Mutating an antibody Fv against a cold shock domain protein

The target was a cold shock domain-containing protein from Chitinophagaceae, possibly just one domain of it: MRKGVVSYFNSGKGFGFIEDHENGRRLFVHQSSADLMLQEGLEVFFESERGPKGYTAVHVSGSKPQEIQ

The starting binder was this antibody Fv: VH: EVKLDETGGGLVQPGRPMKLSCVASGFTITNIFINWVRQSPEKGLEWVAQIYTEDDIQETYYSDSVKGRFTISRDDSKSSVYLQMNNLRVEDMGIYYCTGYYSRNVYWGQGTSVTVSS VL: DVVMTQTPLSLPVSLGDQASISCRSSQSDPELIPNSVNRWYLQKPGQSPKVLIYKFYHRASGVPDRFSGSGSGTDFTLKISRVEAEDLGVYFCSQELEYPETFGGGTKLEIK

Folding the sequences together gives this model.
Amino acid sequence: MRKGVVSYFNSGKGFGFIEDHENGRRLFVHQSSADLMLQEGLEVFFESERGPKGYTAVHVSGSKPQEIQ
Amino acid sequence: EVKLDETGGGLVQPGRPMKLSCVASGFTITNIFINWVRQSPEKGLEWVAQIYTEDDIQETYYSDSVKGRFTISRDDSKSSVYLQMNNLRVEDMGIYYCTGYYSRNVYWGQGTSVTVSS
Amino acid sequence: DVVMTQTPLSLPVSLGDQASISCRSSQSDPELIPNSVNRWYLQKPGQSPKVLIYKFYHRASGVPDRFSGSGSGTDFTLKISRVEAEDLGVYFCSQELEYPETFGGGTKLEIK
């Protein structure tokens, strides 16, 4: 699970980018992959996927996921 | 004290190989993009290659000018990235920097000079 | 590859002058131009480039507030409100929106 910030978000089109805090990579994100309303400046937790257009953020949340017991 | 240190440059004849090393200090290169960028008077700053590893999947990328001749690799236990340069040409000469993005900062090494001349 | 075009190539100034350096990206797709990926570097003689500005507006640690970045779309500007001797050198812009990272050709800031 990785941490980042929403660096750009187009609310009209429902997509944006997340900047990874550790490595600075930019990941595409769609609102449908998040459990909260995305907006520029929002701190998030996410998983990365390699897609045909580059990296995509999935399972985007505002809080750390709980560990499975 | 985050820094990147390049070594391995020098004088080489056209068509010969050379290997550059980049050692990272003050952070680990796990989940970090490491690039080689070169600088020459004729072409300025020019991206050369990139390496990244996540979940044991390694990704490498090369500029068109070096594909098939250069190989980027890493050894995480030594916090090191390497650039194997084969079949060097005069147009490859310049100062080679390794660069990385860590904790919202961009780091550049001091550079290592590569001279390709007979 | 995205071409970064810097102007001017040489910028002679007197100490205390304002200076302005322009950079234009060849990327034209407005959906692919986030405001947060452009960087500015200063390279002093005999040194490696040092980052001054990242994400358009954010000064890197230790960079004086006389440096400011601005821009939108494909047009970016670095301003120095009062040039000091330590500011002399070559300035580069860069983009990371599309791979590979590409750099402007540089602007030499020098005493006239």
């Amino acid at each position: 699970m990785r941490k980042g910030v929403v660096s750009y978000f187009n609310s009209g089109k429902g997509f944006g980018f997340i900047e990874d805090h550790e490595n600075g990579r930019r990941l595409f994100v769609h609102q449908s992959s998040a459990d909260l309303m995305l907006q520029e400046g929002l701190e998030v937790f996410f998983e990365s996927e390699r897609g045909p257009k580059g990296y995509t953020a999935v399972h985007v949340s505002g809080s750390k996921p709980q560990e499975i017991q | 004290e985050v820094k990147l240190d390049e070594t391995g440059g020098g004088l080489v004849q056209p068509g010969r190989p050379m290997k550059l090393s980049c050692v990272a200090s003050g952070f680990t290169i796990t989940n970090i993009f490491i690039n080689w960028v070169r600088q020459s008077p004729e072409k300025g700053l020019e991206w050369v290659a990139q390496i990244y590893t996540e979940d044991d999947i390694q990704e490498t990328y090369y500029s068109d000018s070096v594909k098939g001749r250069f190989t980027i690799s890493r050894d995480d236990s030594k916090s090191s990235v390497y650039l194997q340069m084969n079949n060097l040409r005069v147009e490859d000469m310049g100062i080679y920097y390794c660069t990385g993005y860590y904790s919202r900062n961009v780091y550049w090494g001091q550079g290592t000079s590569v001279t390709v001349s007979s | 590859d995205v071409v970064m075009t810097q102007t001017p190539l040489s910028l002679p100034v007197s100490l205390g002058d304002q200076a302005s350096i322009s950079c234009r990206s060849s990327q034209s797709d407005p959906e692919l131009i986030p405001n947060s990926v452009n960087r500015w570097y200063l390279q002093k003689p005999g040194q490696s480039p040092k980052v001054l500005i990242y994400k358009f507006y954010h000064r890197a640690s230790g960079v004086p507030d006389r440096f400011s970045g601005s821009g939108s779309g494909t047009d970016f500007t670095l301003k120095i409100s009062r040039v000091e001797a330590e500011d002399l050198g070559v300035y580069f812009c860069s983009q990371e929106l599309e791979y590979p990272e590409t750099f402007g050709g540089g602007t030499k800031l020098e005493i006239k």

Numbering is sequential along each chain. H: and L: mark the binder's heavy and light chains, and unprefixed residues belong to the target. The site centred on the H21–N23 loop and neighbouring strands. Initially, the heavy chain covered E22 through R25 and reached R50 and Y55, while the light chain met Y8, K13, E19 and R26.

All structures and binding effects here were inferred by computation, not observed. Each variant was built on the incumbent, the best design so far, and compared with it.

The first variant was H:S103N + H:N105K + L:P34A + L:V37Q. H:S103 grazed H21 and E22, H:N105 had no steady contact, L:P34 lay against Y8, and L:V37 brushed R26. At a first pass, binding was predicted to improve, and this became the incumbent. H:N103 made a backbone-to-backbone hydrogen bond with E22, L:A34 stayed on Y8, and H:K105 remained unengaged. L:Q37 hydrogen-bonded to E19 and packed against R26. Its longer, polar side chain plausibly suited these charged neighbours, though no mutation could be credited alone.

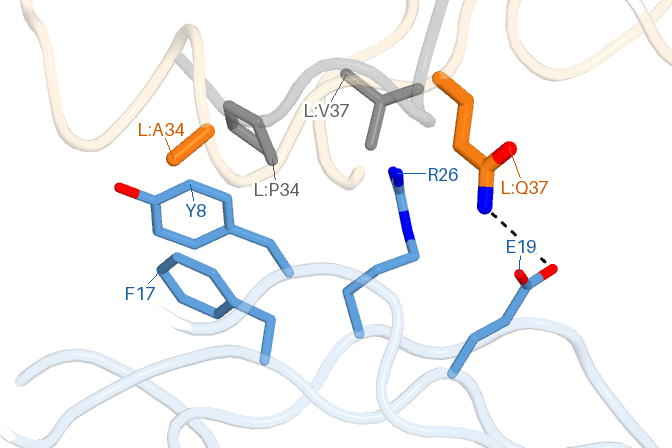
L:P34A and L:V37Q near Y8, F17, E19 and R26, with old side chains gray, new ones orange and target residues blue. The close-ups each come from a single predicted structure, whose polar contacts are dashed; the description keeps to bonds found in a majority of the models.

H:N31G + H:I32K altered CDR-H1, where H:N31 had a backbone hydrogen bond to N23 and H:I32 skimmed E22 and N23. Predicted affinity came out behind the incumbent's. The variant could not be placed reliably on the target, leaving the cause unclear.

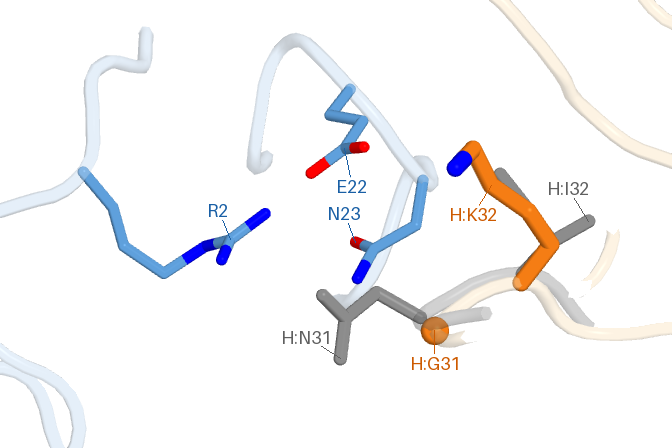
H:N31G and H:I32K, overlaid on the earlier pose, near R2, E22 and N23.

H:F33Y + H:I57W changed a ring resting on N23 and R25 and a CDR-H2 residue just reaching Y55. The change was predicted to hurt badly. No trustworthy binding arrangement emerged to show why.

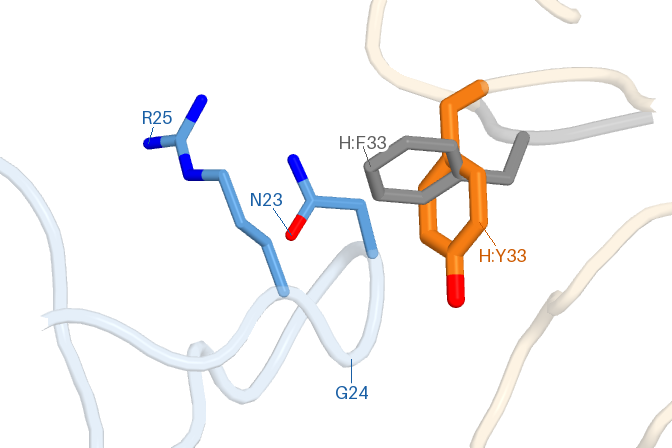
H:F33Y near N23, G24 and R25.

H:F33Y + H:I57W + H:Q58V repeated that pair and also replaced H:Q58, which had no lasting target contact. This combination was predicted to help binding and became the incumbent. H:Y33 packed against R25 and hydrogen-bonded to it, while H:W57 lay against R50 and hydrogen-bonded to Y55. H:Y52 gained a bond to R25 but lost one to N23, and H:E59 lost its salt bridge to R25. Polar aromatics suit arginine, offering both a flat face and a bonding partner. Yet only H:Q58V separated this variant from the previous one. Since the valine made no steady contact, it may have acted by shaping CDR-H2.

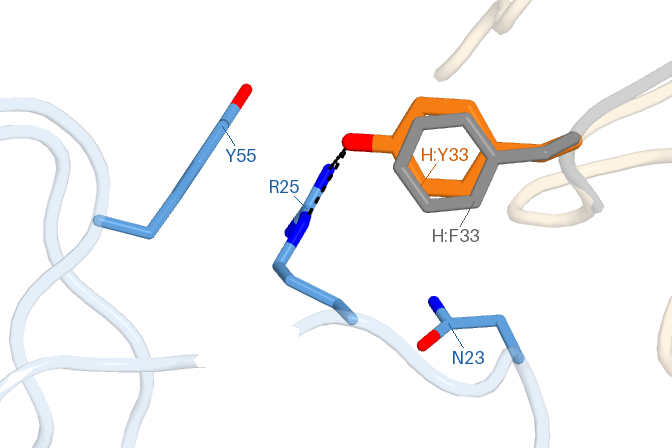
H:F33Y near N23, R25 and Y55.

H:Y101F + H:N103D + H:R104F reworked CDR-H3. H:Y101 covered E22, N23 and G24, H:N103 bonded to the E22 backbone, and H:R104 held H21 through packing and hydrogen bonds. Modelled affinity fell far behind the incumbent's, with no dependable pose. Removing a hydroxyl and a positive charge while adding an acid may have suited the region around E19 and E22 poorly.

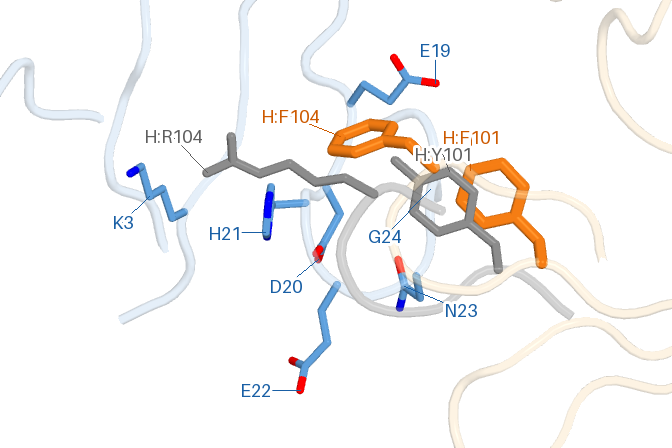
H:Y101F and H:R104F near E19, H21, E22, N23 and G24.

In H:E59L + L:Q37K, the outgoing glutamate packed and hydrogen-bonded with Y55, and the glutamine bonded to E19 beside R26. The change was predicted to hurt severely, and the complex was left unresolved. Leucine's side chain cannot hydrogen-bond, and lysine would bring positive charge near R26, so either could have contributed.

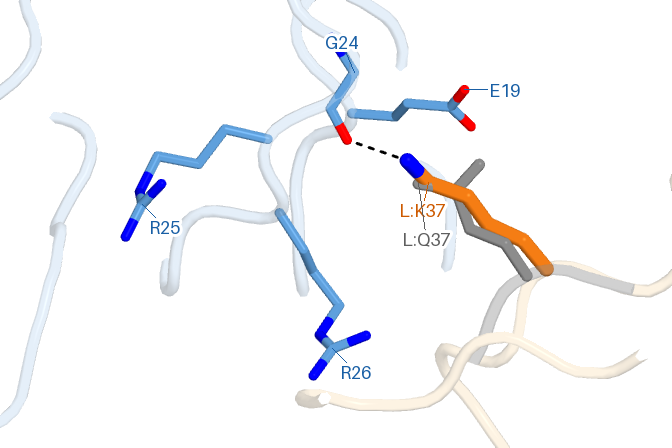
L:Q37K near E19, G24, R25 and R26.

H:Y101Q + L:E96K replaced the ring over E22–G24 and a CDR-L3 glutamate salt-bridged to R26. The prediction was for much weaker binding. H:Q101 hydrogen-bonded to E19 but no longer covered the loop, L:K96 had only a backbone bond to R26, and H:W57 lost its bond to Y55. Lost ring packing and a reversed charge beside arginine were both likely costs.

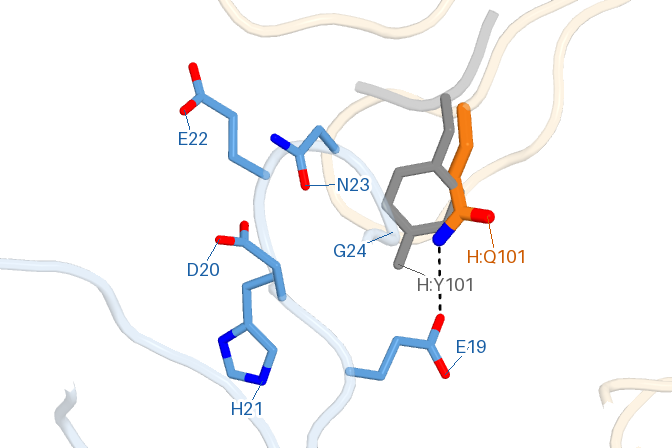
H:Y101Q near E19, E22, N23 and G24.

H:I32M + H:Y102F + H:N103R + L:S36Y came next. H:I32 rested against E22 and N23, H:Y102 against E22, H:N103 bonded to the E22 backbone, and L:S36 grazed R26. Computed affinity trailed the incumbent's by a wide margin. The larger arginine and tyrosine might have crowded the interface, but there was no credible pose in which to check.

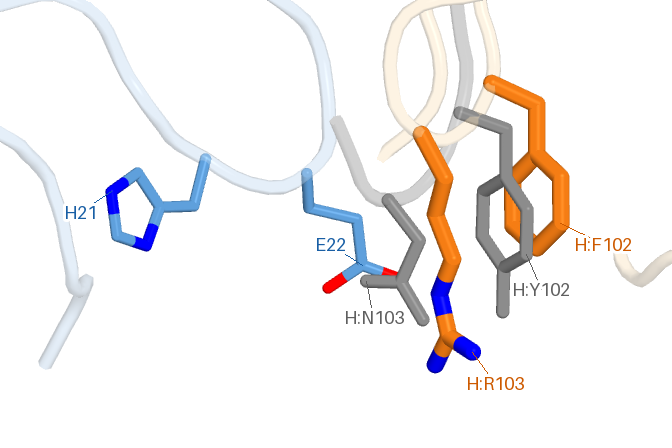
H:N103R and H:Y102F near H21 and E22.

H:Y52I + H:Y101N exchanged tyrosines, one stacked against and hydrogen-bonded to R25, the other spanning E22–G24. The change was predicted to do serious harm, and placement on the target became uncertain. The smaller replacements probably could not supply the same broad surfaces.

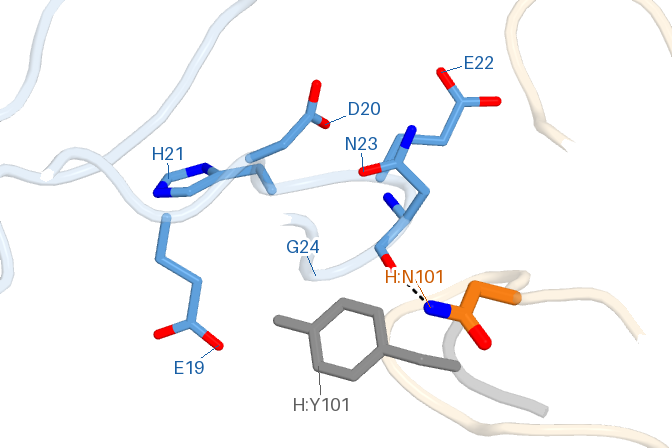
H:Y101N near E19, E22, N23 and G24.

H:N31G + L:E31T + L:E96D changed the backbone partner of N23, a glutamate brushing F17, and the acid paired with R26. Binding was predicted to improve, making this the incumbent. H:G31 kept the N23 bond, which required no side chain. L:T31 packed against F17, and L:D96 preserved the salt bridge. Threonine may have suited the aromatic neighbour better than glutamate, though its effect was not isolated.

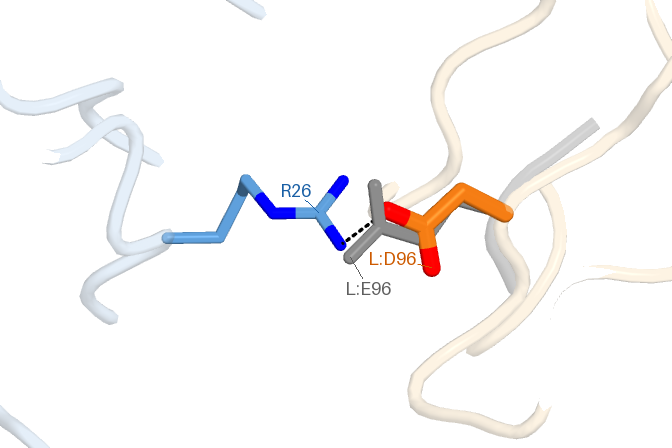
L:E96D beside R26.

In H:I32K + L:Y99H, the isoleucine now lay against N23, and the tyrosine had no steady contact. Predicted affinity came out ahead, and the variant took over as incumbent. H:K32 packed against E22 and formed a salt bridge with it. L:H99 stayed unengaged, but L:D96 and L:E98 added hydrogen bonds with R26. Charge pairing at E22 was a plausible benefit. However, H:G31 and H:K32 had fared worse together earlier, so their value apparently depended on the surrounding sequence.

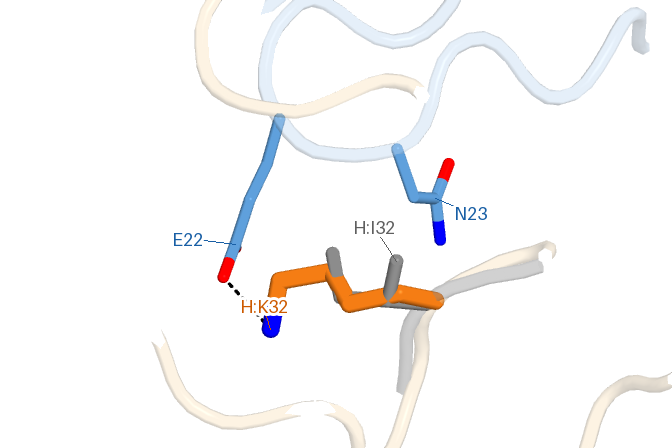
H:I32K near E22 and N23.

H:N103H + L:A34W + L:N35V + L:E98D followed. H:N103 bonded to the E22 backbone, L:A34 touched Y8, L:N35 lay against F17 and R26, and L:E98 held R26 by packing, a hydrogen bond and a salt bridge. The change was predicted to hurt greatly. The first three positions kept their contacts, H:H103 added a backbone bond to H21, and H:R104 paired with E43. L:D98, however, hardly reached R26. Shortening this acid was the most visible suspect, although the bulky tryptophan could also have mattered.

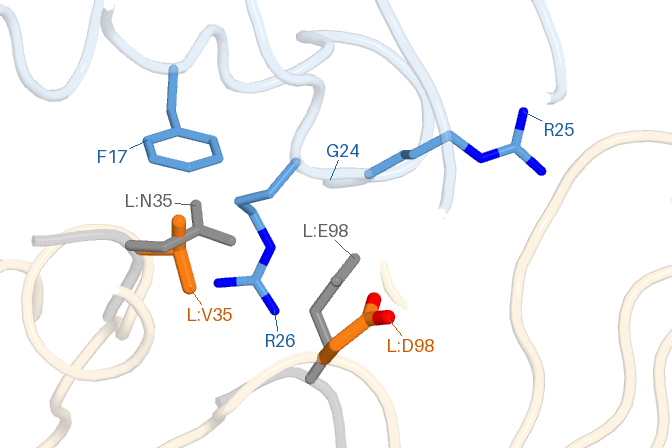
L:N35V and L:E98D near F17, G24, R25 and R26.

H:T28S + H:D56E + L:E101I involved only residues without steady target contacts. Binding was predicted to weaken. The replacements made no such contacts either. L:N35 and L:Q37 gained bonds to S7 and E19, respectively, but L:N35 let go of R26 and L:E98 lost its bond to that residue's backbone. This suggested an indirect shift in the light-chain loops.

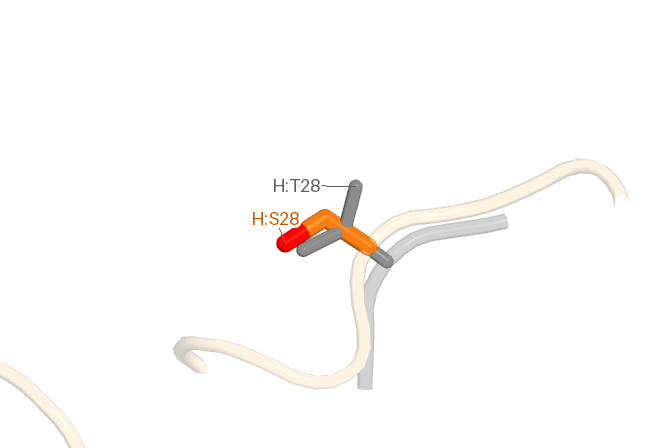
H:T28S, with no target residue close enough to draw.

H:Y101L + H:N103R + H:R104L + L:S36D replaced the tyrosine now bonded to E19 and covering E22–G24, the partners of E22 and H21, and the serine skimming R26. Expected affinity dropped far below the incumbent's, and no convincing complex formed in the prediction. The leucines removed polar side chains facing E19 and H21, a possible but unconfirmed cause.

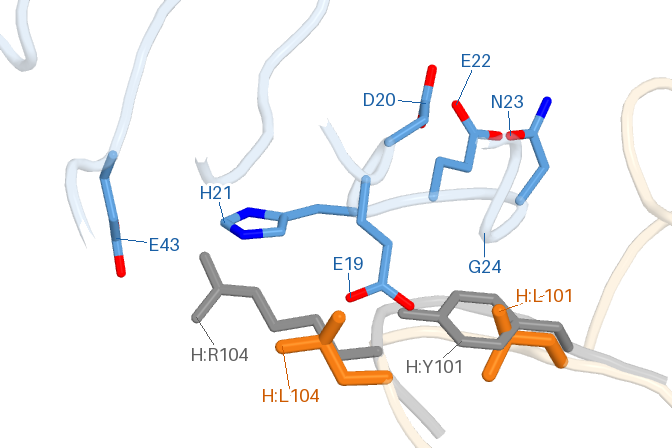
H:Y101L and H:R104L, overlaid on the earlier pose, near E19, H21, E22 and E43.

H:E59N + L:D96F altered the acids hydrogen-bonded to Y55 and salt-bridged to R26. The change was predicted to be very damaging and gave no reliable pose. Phenylalanine could not preserve the salt bridge, and asparagine may have been too short for Y55.

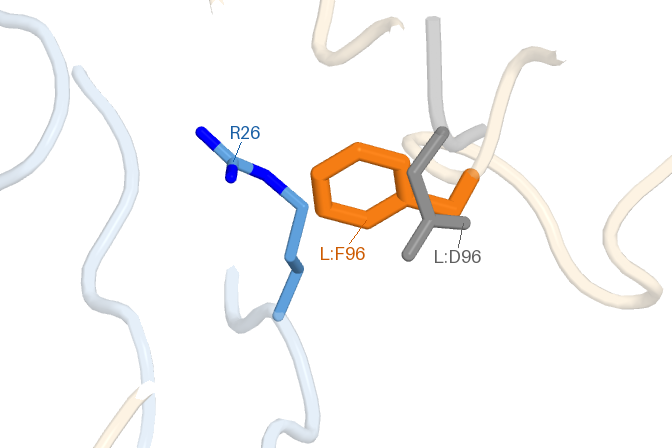
L:D96F beside R26.

H:T28S + L:F56Y changed residues with no persistent hold on the target. The pair looked roughly binding-neutral in the prediction, so the incumbent stayed. Neither replacement engaged the target. This suggested that the earlier loss involving H:T28S owed more to H:D56E or L:E101I.

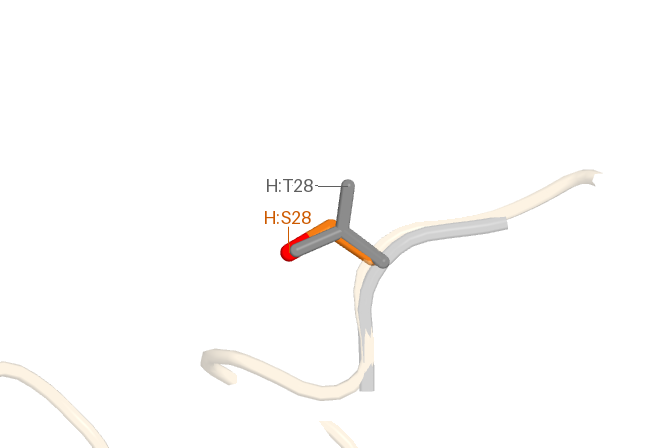
H:T28S, with no target residue within drawing range.

H:Y33M + H:Y101L + L:A34N replaced the tyrosines bonded to R25 and E19, plus the alanine against Y8. Modelled affinity came out far behind. L:N34 gained a hydrogen bond to Y8, and H:E54 paired with R2. H:M33 and H:L101 retained some packing but lost the tyrosines' hydrogen bonds, while H:Y52 lost its bond to R25 and L:N35 its bond to R26. Hydrophobic contact alone was apparently insufficient on this polar surface.

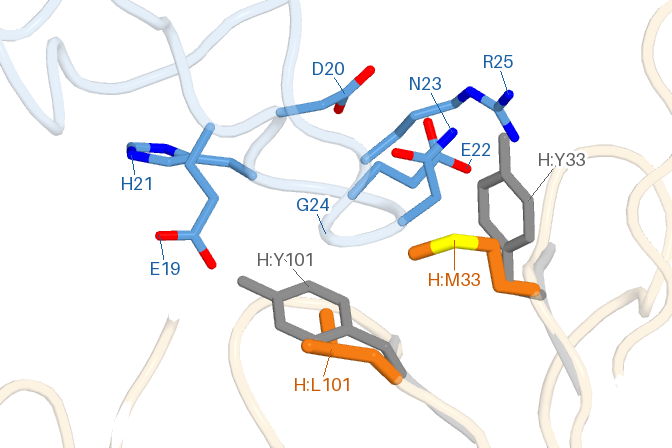
H:Y101L and H:Y33M near E19, N23, G24 and R25.

H:V106L + L:P100S altered CDR3 positions lacking steady target contacts. The change was predicted to do little, and was not kept. Both replacements remained unengaged. L:Q37 regained its E19 bond, perhaps offsetting lost L:T31 packing, a lost L:E98 salt bridge, and the approach of positive L:R39 to R26.

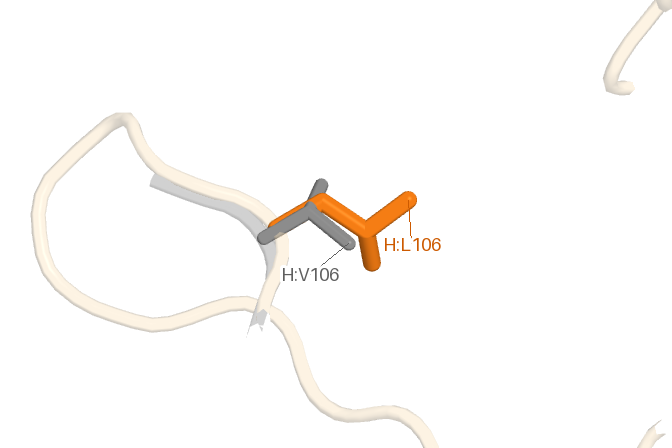
H:V106L, with no target residue near enough to show.

The best design was therefore the H:I32K + L:Y99H variant. It also carried H:N31G + H:F33Y + H:I57W + H:Q58V + H:S103N + H:N105K + L:E31T + L:P34A + L:V37Q + L:E96D. Its predicted binding was far better than the start's, with a confidently modelled interface.

Its sequence was: VH: EVKLDETGGGLVQPGRPMKLSCVASGFTITGKYINWVRQSPEKGLEWVAQIYTEDDWVETYYSDSVKGRFTISRDDSKSSVYLQMNNLRVEDMGIYYCTGYYNRKVYWGQGTSVTVSS VL: DVVMTQTPLSLPVSLGDQASISCRSSQSDPTLIANSQNRWYLQKPGQSPKVLIYKFYHRASGVPDRFSGSGSGTDFTLKISRVEAEDLGVYFCSQDLEHPETFGGGTKLEIK

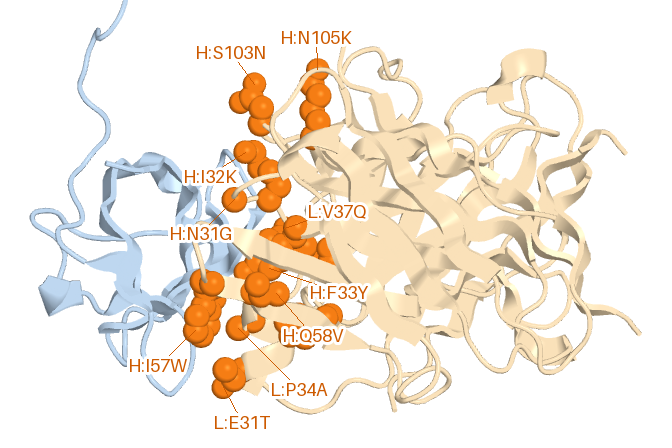
The final complex, with the target pale blue, the binder pale orange and side chains differing from the start as orange spheres.

The predictions favoured polar aromatics and complementary charges, although mutations came in groups and individual assignments remain inferences. R25 was best served by tyrosines at H:33 and H:52, and R50 and Y55 by H:W57, supported by H:V58, with H:E59 bonding to Y55. The H21–G24 stretch favoured H:Y101, which also bonded to E19, along with H:K32 against E22 and the backbone bonds of H:G31, H:N103 and H:R104. R26 favoured acids, with aspartate sufficient at L:96 but glutamate's reach preferred at L:98, and neutral amides at L:35 and L:37. L:K55 paired with E19, while small L:T31 and L:A34 met F17 and Y8.

The predictions argued against replacing H:Y101, H:N103 or H:E59, shortening L:E98, adding positive charge near R26, or trading hydrogen-bonding side chains for purely hydrophobic ones. They also favoured caution with loop residues that made no contact, since these could still change the outcome.